# Mutating a nanobody against a Microbacterium cupin

The site on this cupin type-2 domain-containing protein, from an unclassified Microbacterium, poses a mixed chemical problem. Its strands carry leucines, isoleucine and methionine that favor burial, while arginines, lysines and histidines lie close by and need water or polar partners. A binder has to accommodate both.

Target sequence: MTTDSSRLIAAGTRDLEEQNPFREGRIAPAKAMDGPGFKLRHLAFDAGVVMREHSAPVPLLLHVASGRVLLRIDDAEHELLPGAVFYIAPKVPHEVEASEPSRLLLTLIG

Starting nanobody: QVQLVESGGGLVQAGGSLRLSCAASRSISGLSILGWYRQAPGKQRELVADIVSRGRLIYADSVKGRFTIARDNAKNTAYLQMNSLKPEDTAVYYCNAFVPSYGYDPLWGQGTQVTVSS

Folding the sequences together gives this model.
Amino acid sequence: MTTDSSRLIAAGTRDLEEQNPFREGRIAPAKAMDGPGFKLRHLAFDAGVVMREHSAPVPLLLHVASGRVLLRIDDAEHELLPGAVFYIAPKVPHEVEASEPSRLLLTLIG
Amino acid sequence: QVQLVESGGGLVQAGGSLRLSCAASRSISGLSILGWYRQAPGKQRELVADIVSRGRLIYADSVKGRFTIARDNAKNTAYLQMNSLKPEDTAVYYCNAFVPSYGYDPLWGQGTQVTVSS
């Protein structure tokens, strides 16, 4: 039986930086939490990095914790700033470009 | 679970060449092979070559001018051409991949041994 208890994952952006430093020229992924019915991931994008077109098989909430990203989805482009939240339906192709060093928190549901 | 499969390693004399290949054991939507690392006995795993955004290539200083990374997107395969090999290049070579459907966790291969003799 898994024990399900509350815990602090990160108190703010400083914790996120300590937990997952940027890597030059790439995305640094980190597993923030695997929980009941969800996965929380922290992606740290170096400036100019593009996560090329892909999709997830489950619903996805994309949160911008810091920086600035361009989300390309459904033939549209969205500029997302810190505090932005975007819902991406299952299997919908999307692409993310970081114009400056940026941190995303991705919640995969299902 | 899908596995990355490195191939093309072996024994080669100094000054020789090898071409490594990396491919997924089965097709997975959204998998993107990123680059190559190596680990010599008793040492930490180090970056060798990486394909980053907009096709920009990053190489470790120790291999610049000698190694070339390439990707065949149609086959979802990455290659590492290793020329002018030195005994210091002896290591197990690993590729890694980005797999969004696995919660964006990095995927690593089992490695292929490259041994460069004098």
């Amino acid at each position: 039986m898994t024990t399900d208890s509350s815990r602090l994952i990160a108190a703010g952006t400083r914790d996120l930086e300590e937990q997952n430093p940027f890597r030059e020229g790439r995305i640094a992924p980190a597993k923030a939490m695997d929980g009941p019915g969800f996965k929380l991931r922290h992606l740290a994008f170096d400036a100019g990095v593009v996560m090329r077109e892909h999709s997830a098989p489950v619903p996805l909430l994309l949160h911008v914790a810091s920086g600035r990203v361009l989300l390309r989805i459904d033939d549209a482009e969205h500029e997302l700033l810190p505090g932005a939240v975007f819902y991406i339906a299952p299997k919908v192709p999307h692409e993310v470009e970081a114009s400056e060093p940026s941190r995303l928190l991705l919640t995969l549901i299902g | 679970q899908v596995q990355l499969v490195e191939s093309g390693g072996g024994l080669v004399q100094a000054g020789g060449s090898l071409r490594l290949s990396c491919a997924a054991s089965r097709s997975i939507s959204g998998l993107s092979i990123l680059g190559w690392y190596r680990q010599a006995p008793g040492k930490q795993r180090e970056l060798v070559a990486d394909i980053v955004s907009r096709g920009r290539l990053i190489y470790a200083d120790s291999v610049k001018g000698r190694f070339t990374i390439a990707r065949d997107n149609a086959k979802n395969t990455a290659y590492l051409q290793m020329n002018s090999l030195k005994p210091e290049d002896t290591a197990v070579y690993y590729c890694n991949a980005f797999v969004p459907s696995y919660g964006y966790d990095p995927l690593w291969g089992q490695g292929t041994q490259v041994t460069v003799s004098s």

All structures and binding changes here come from a computational model judging predicted interfaces, not from measurement. Numbering runs sequentially along each chain, without an antibody scheme. Each step mutates the parent, the best nanobody so far, which changes only where stated.

## Step 1: D105G

Q: D105 in the binder's CDR3 loop forms a salt bridge with the target's R41. Could D105G cost the binder some of its grip?

A: Yes, the predicted grip loosens, and no reliable pose emerges. Glycine offers neither charge nor side-chain packing, so it probably leaves R41 poorly partnered.

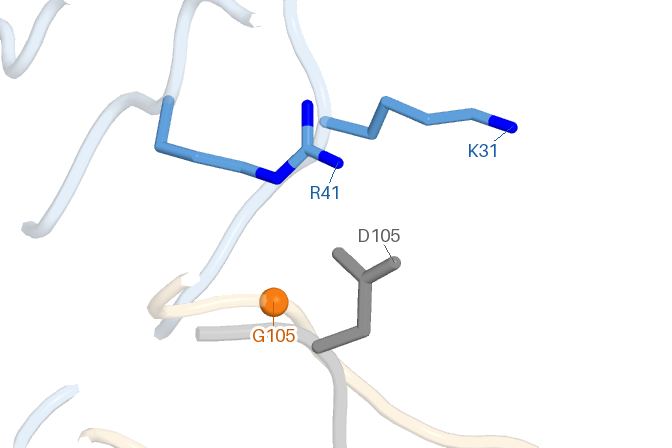
D105G near the target's K31 and R41, with the old side chain gray, the new one orange and target residues blue. The close-ups each come from a single predicted structure, whose polar contacts are dashed; the description keeps to bonds found in a majority of the models.

## Step 2: N96V and G103Y

Q: In CDR3, N96 grazes the target's R26, and the backbone of G103 hydrogen-bonds to the target's R41. What do N96V and G103Y together do to binding?

A: They impair predicted binding and leave the pose uncertain. An aromatic ring may fit badly at 103, or valine may disturb the loop's base; the two effects cannot be separated.

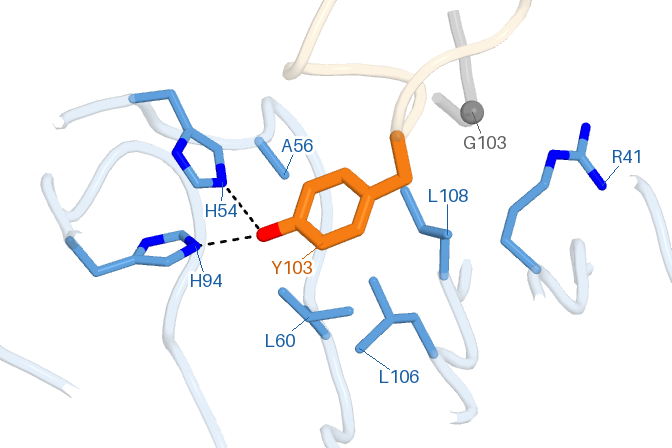
G103Y with the target's R41, H54, L60 and H94.

## Step 3: P100S, Y104I and D105E

Q: In CDR3, P100 rests on the target's H54, and D105 pairs with its R41. Y104 contacts the target's L43, M51, L106 and L108 and hydrogen-bonds to H54. Is the P100S, Y104I, D105E variant a worse binder than the parent?

A: Yes, it is predicted to be worse, with no dependable placement. Losing tyrosine's ring and hydroxyl is a plausible cause, though the other mutations may contribute.

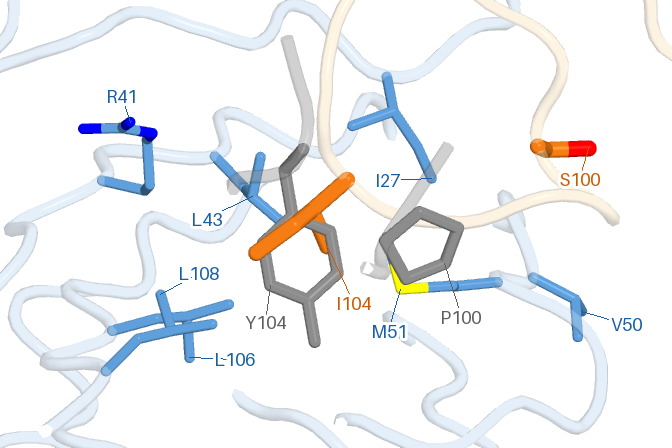
Y104I and P100S with the target's L43, M51, L106 and L108.

## Step 4: S29P and P106S

Q: The binder's S29, in CDR1, brushes the target's S55, and its P106, in CDR3, lies against the target's P29. If the parent acquires S29P and P106S, which way would binding move?

A: Upward, the model predicts, and this variant becomes the parent. Both new residues touch the target only lightly. Elsewhere, the binder's S53 gains a backbone hydrogen bond to the target's G25, I58 meets the target's E24, and Y104 leans on its R41. The benefit may come from altered loop shape, but neither mutation can be credited alone.

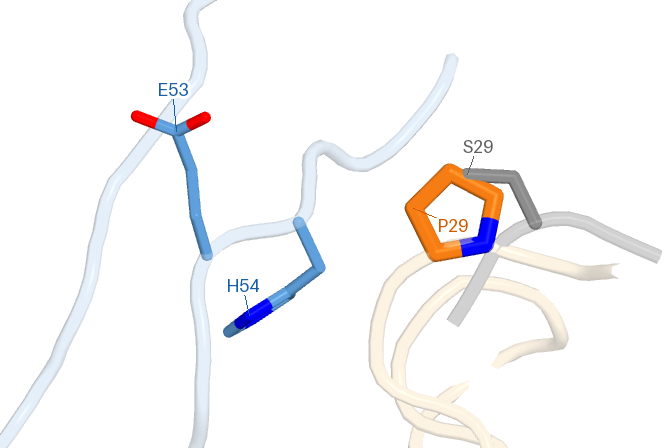
S29P near the target's E53 and H54, with the old binder laid onto the new pose.

## Step 5: F98V

Q: F98 in CDR3 covers the target's I27, P29, L43 and M51. After F98V, does binding go down?

A: Yes, predicted binding falls sharply, and the model finds no convincing pose. Valine is also hydrophobic, but probably too short to span this patch.

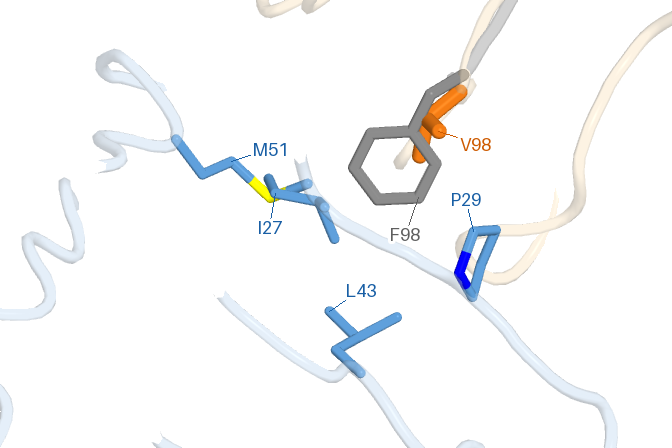
F98V with the target's I27, P29, L43 and M51.

## Step 6: I58K and Y102L

Q: I58 in CDR2 sits against the target's E24, while Y102 in CDR3 has no lasting contact. Could I58K with Y102L weaken the binder's hold?

A: Yes, the modelled hold weakens. Neither new residue keeps a contact, and the binder's framework Y37 loses its hydrogen bond to the target's R26. Lysine forms no steady salt bridge with E24, so lost packing may be the cost, though Y102L could share the blame.

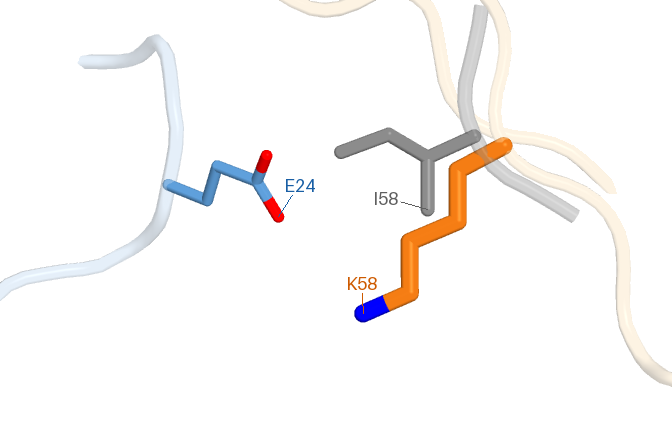
I58K beside the target's E24.

## Step 7: S101L

Q: S101 in CDR3 just reaches the target's S55 and P57. What does S101L do to binding?

A: It severely impairs predicted binding, leaving no trustworthy pose. Such light contacts do not explain so large a loss; leucine may crowd the target's loop or reshape CDR3.

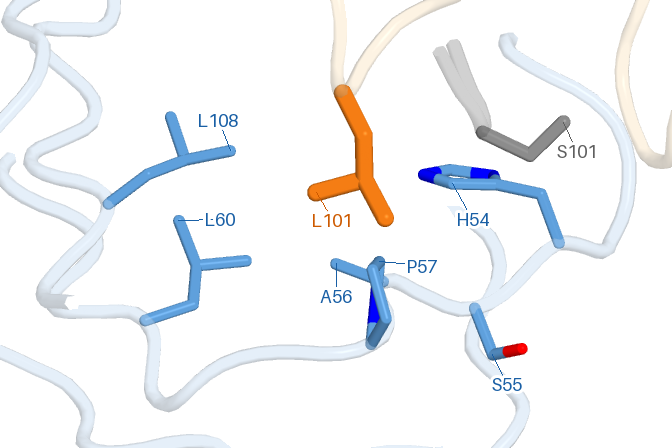
S101L near the target's S55 and P57, with the variant laid onto the earlier design's pose.

## Step 8: V52T

Q: V52 in CDR2 nestles against the target's G25. Is the V52T variant worse at binding than the parent?

A: Yes, it is computed to be far worse, and its pose is unresolved. Threonine keeps valine's shape but trades a methyl for a hydroxyl, which may be poorly accommodated in this parent's arrangement of CDR2.

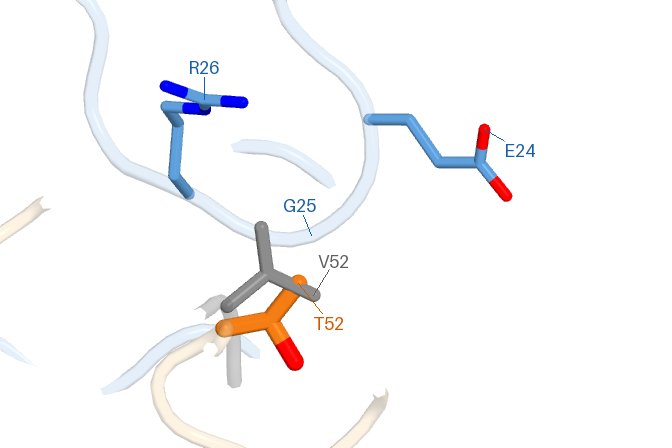
V52T with the target's E24, G25 and R26.

## Step 9: Y104N

Q: The binder's Y104 now contacts the target's R41, L43, M51, H54, L60, L106 and L108, with hydrogen bonds to H54 and H94. Where would Y104N take binding?

A: Steeply downward in the prediction, with no credible pose. Asparagine can form hydrogen bonds, but presumably cannot fill this hydrophobic pocket while reaching its histidines.

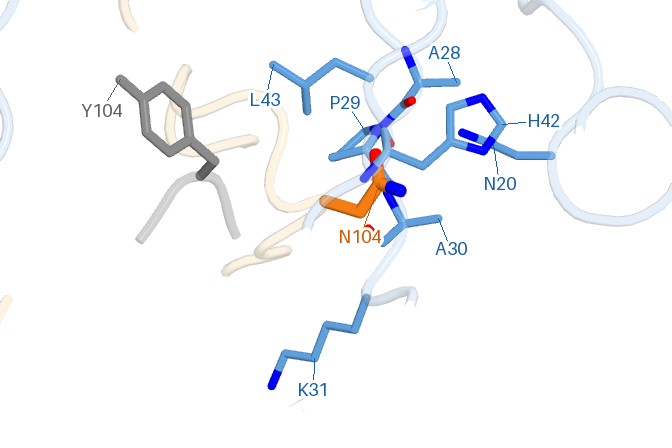
Y104N with the target's P29, K31 and L43, the variant laid onto the earlier design's pose.

## Step 10: G103R and D105L

Q: The binder holds the target's R41 through the G103 backbone and the D105 salt bridge. Does binding drop after G103R and D105L?

A: No, predicted binding stays about level, and the parent is retained. R103 keeps the backbone bond and lies along the target's K39, while L105 contacts its K31 and R41. Arginine and lysine have long hydrocarbon stems, and packing against them may offset the lost salt bridge.

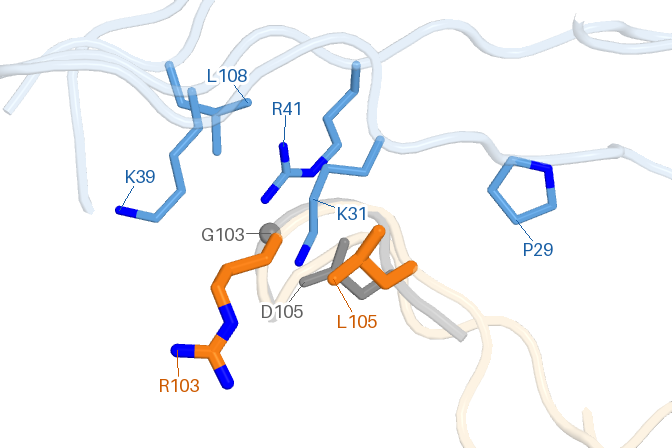
G103R and D105L with the target's K31, K39 and R41.

## Step 11: S53D

Q: S53 in CDR2 touches the target's G25 and shares a backbone hydrogen bond with it. Could S53D loosen the binder's grip?

A: No, the predicted grip tightens, giving a new parent. D53 packs against the target's R52 and forms a salt bridge with it, the likely source of the gain. The binder's I33 and Y37 pick up packing on the target's R26 and R23, respectively. Its L34 and V52 lose packing, and its R56 gives up a salt bridge to the target's E24.

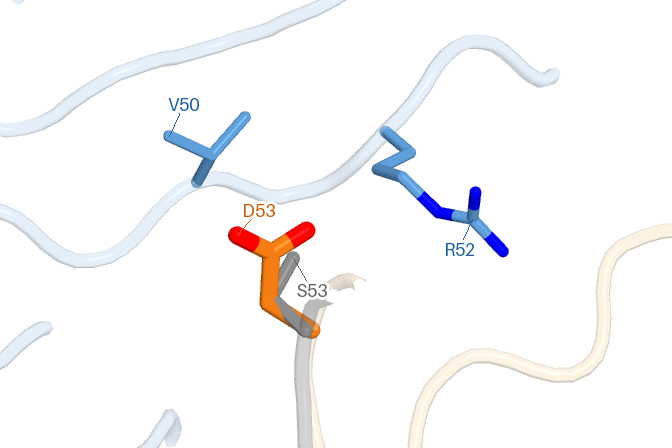
S53D with the target's V50 and R52, the old binder laid onto the new pose.

## Step 12: G103E

Q: The binder's G103 still bonds to the target's R41 through its backbone. How does G103E affect binding?

A: It impairs predicted binding. E103 keeps that bond, forms salt bridges with the target's K39 and R41, and touches its L108. CDR2 regains contacts with the target's E24 and G25, but the binder's I33 and Y37 lose theirs with R26 and R23. The contacts do not clearly explain the loss; a shifted pose may outweigh the added charge pairs.

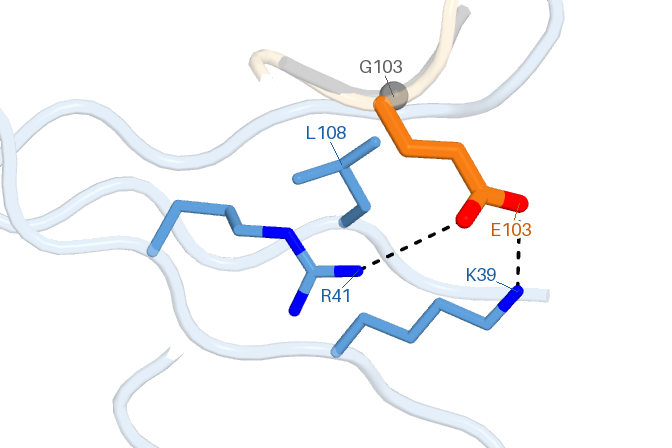
G103E with the target's K39, R41 and L108.

## Step 13: I28V, L34I and V52T

Q: I28 and L34 in CDR1 make no persistent contact, and the binder's V52 now only skims the target's G25 and R26. Is the I28V, L34I, V52T variant worse than the parent?

A: Yes, the model finds it worse. V28 stays clear of the target, while I34 meets the target's R26 and T52 its G25. CDR2 recovers contacts with the target's E24, but the binder's I33 and Y37 lose packing on R26 and R23. This resembles the shift in step 12, though no single mutation can be blamed.

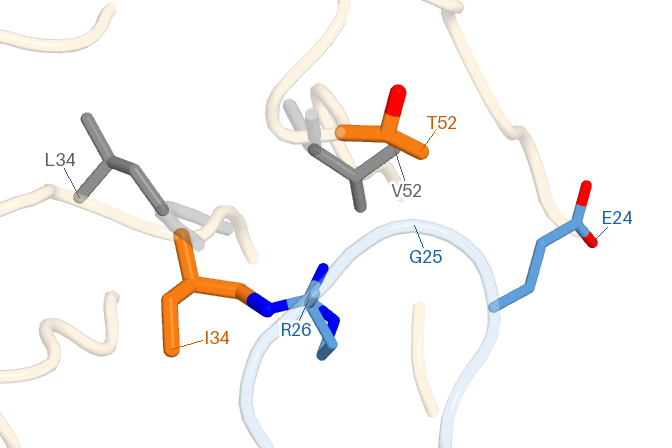
V52T and L34I with the target's E24, G25 and R26, the old binder laid onto the new pose.

## Step 14: L31I, V52T and R56K

Q: L31 in CDR1 has no stable contact. In CDR2, V52 skims the target's G25 and R26, and R56 hydrogen-bonds to the G25 backbone. Which way would L31I, V52T and R56K move binding?

A: Upward, by prediction, and all three pass into the new parent. I31 stays off the target, T52 rests on the target's R26, and K56 on its G25. The binder's Y37 loses its contacts with the target's R23 and R26, so these appear dispensable here. Given steps 8 and 13, threonine's effect probably depends on its neighbors, and the gain belongs to the combination.

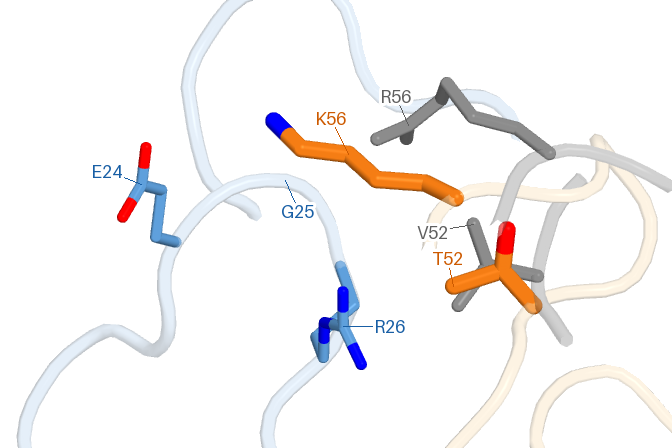
R56K and V52T with the target's E24, G25 and R26.

## Step 15: L57I and S106L

Q: L57 in CDR2 grazes the target's R26, and S106 in CDR3 grazes the target's P29. After L57I and S106L, does binding decline?

A: Yes, predicted binding declines greatly. I57 still only grazes R26. The binder's new leucine packs against the target's P29, A30 and K31, and D105 gains a salt bridge to the target's K39. However, the binder's I33 and D53 lose packing on the target's R26 and R52. Bulk at 106 may lever the other loops away, though L57I could also matter.

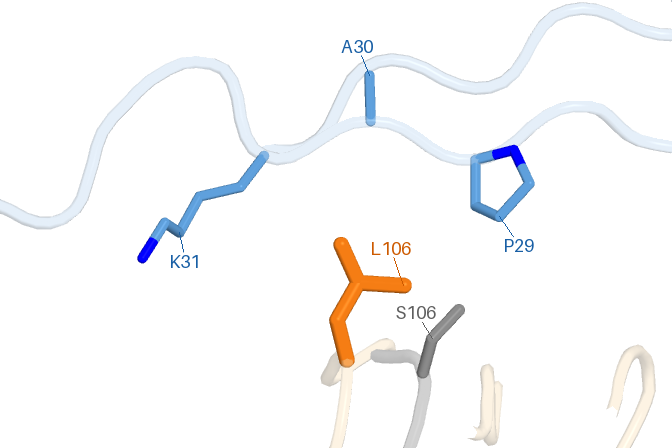
S106L with the target's P29, A30 and K31.

## Step 16: P100L, S101L and Y104V

Q: In CDR3, P100 rests on the target's M51 and H54, S101 brushes its H54, S55 and P57, and Y104 fills the pocket beside its H54 and H94. Could P100L, S101L and Y104V cost the binder its grip?

A: Yes, the predicted grip loosens drastically, and no pose is well supported. This fits the losses from S101L alone and from shrinking Y104, while the share due to P100L is unknown.

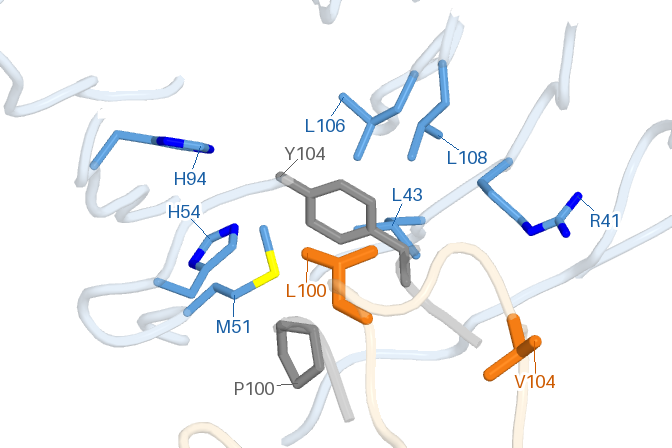
Y104V and P100L with the target's M51, H54 and H94, the variant laid onto the earlier design's pose.

## The resulting design

The best design overall comes from step 14 and carries S29P, L31I, V52T, S53D, R56K and P106S. It is predicted to bind far better than the start, with moderate confidence in the modelled interface.

Its sequence: QVQLVESGGGLVQAGGSLRLSCAASRSIPGISILGWYRQAPGKQRELVADITDRGKLIYADSVKGRFTIARDNAKNTAYLQMNSLKPEDTAVYYCNAFVPSYGYDSLWGQGTQVTVSS

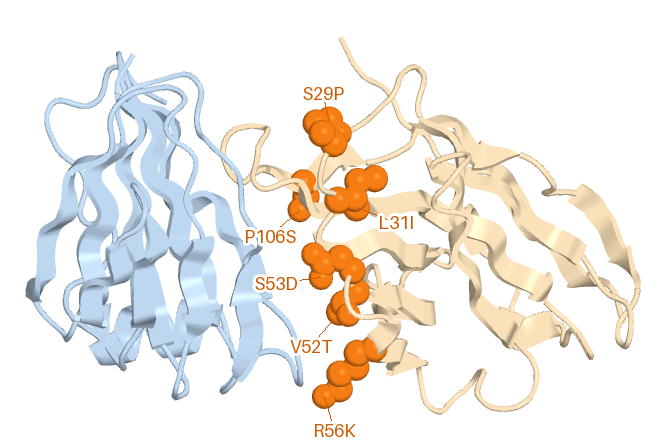
The final complex, with the target pale blue, the binder pale orange and side chains that differ from the start as orange spheres.

## What the predictions favor

The predictions favor aromatic anchors in CDR3. The binder's F98 covers the target's I27, P29 and L43, while Y104 fills a leucine-rich pocket and hydrogen-bonds to the target's H54 and H94. Between them, P100 lies on the target's M51 and H54.

Around this core, aspartates suit the target's arginines: the binder's D53 pairs with R52, D105 with R41, and D50 (never varied) with R23 and R26. Nonpolar packing can apparently substitute at 105, at least alongside G103R. The binder's I33, T52 and I58 pack against the target's R26, with threonine favored only in company with L31I and R56K.

The predictions argue against shrinking either aromatic, placing leucine at binder position 101, glutamate at 103 or glycine at 105, and, less certainly, adding bulk at 106. An extra salt bridge or hydrophobic contact is best judged by what happens to the rest of the interface.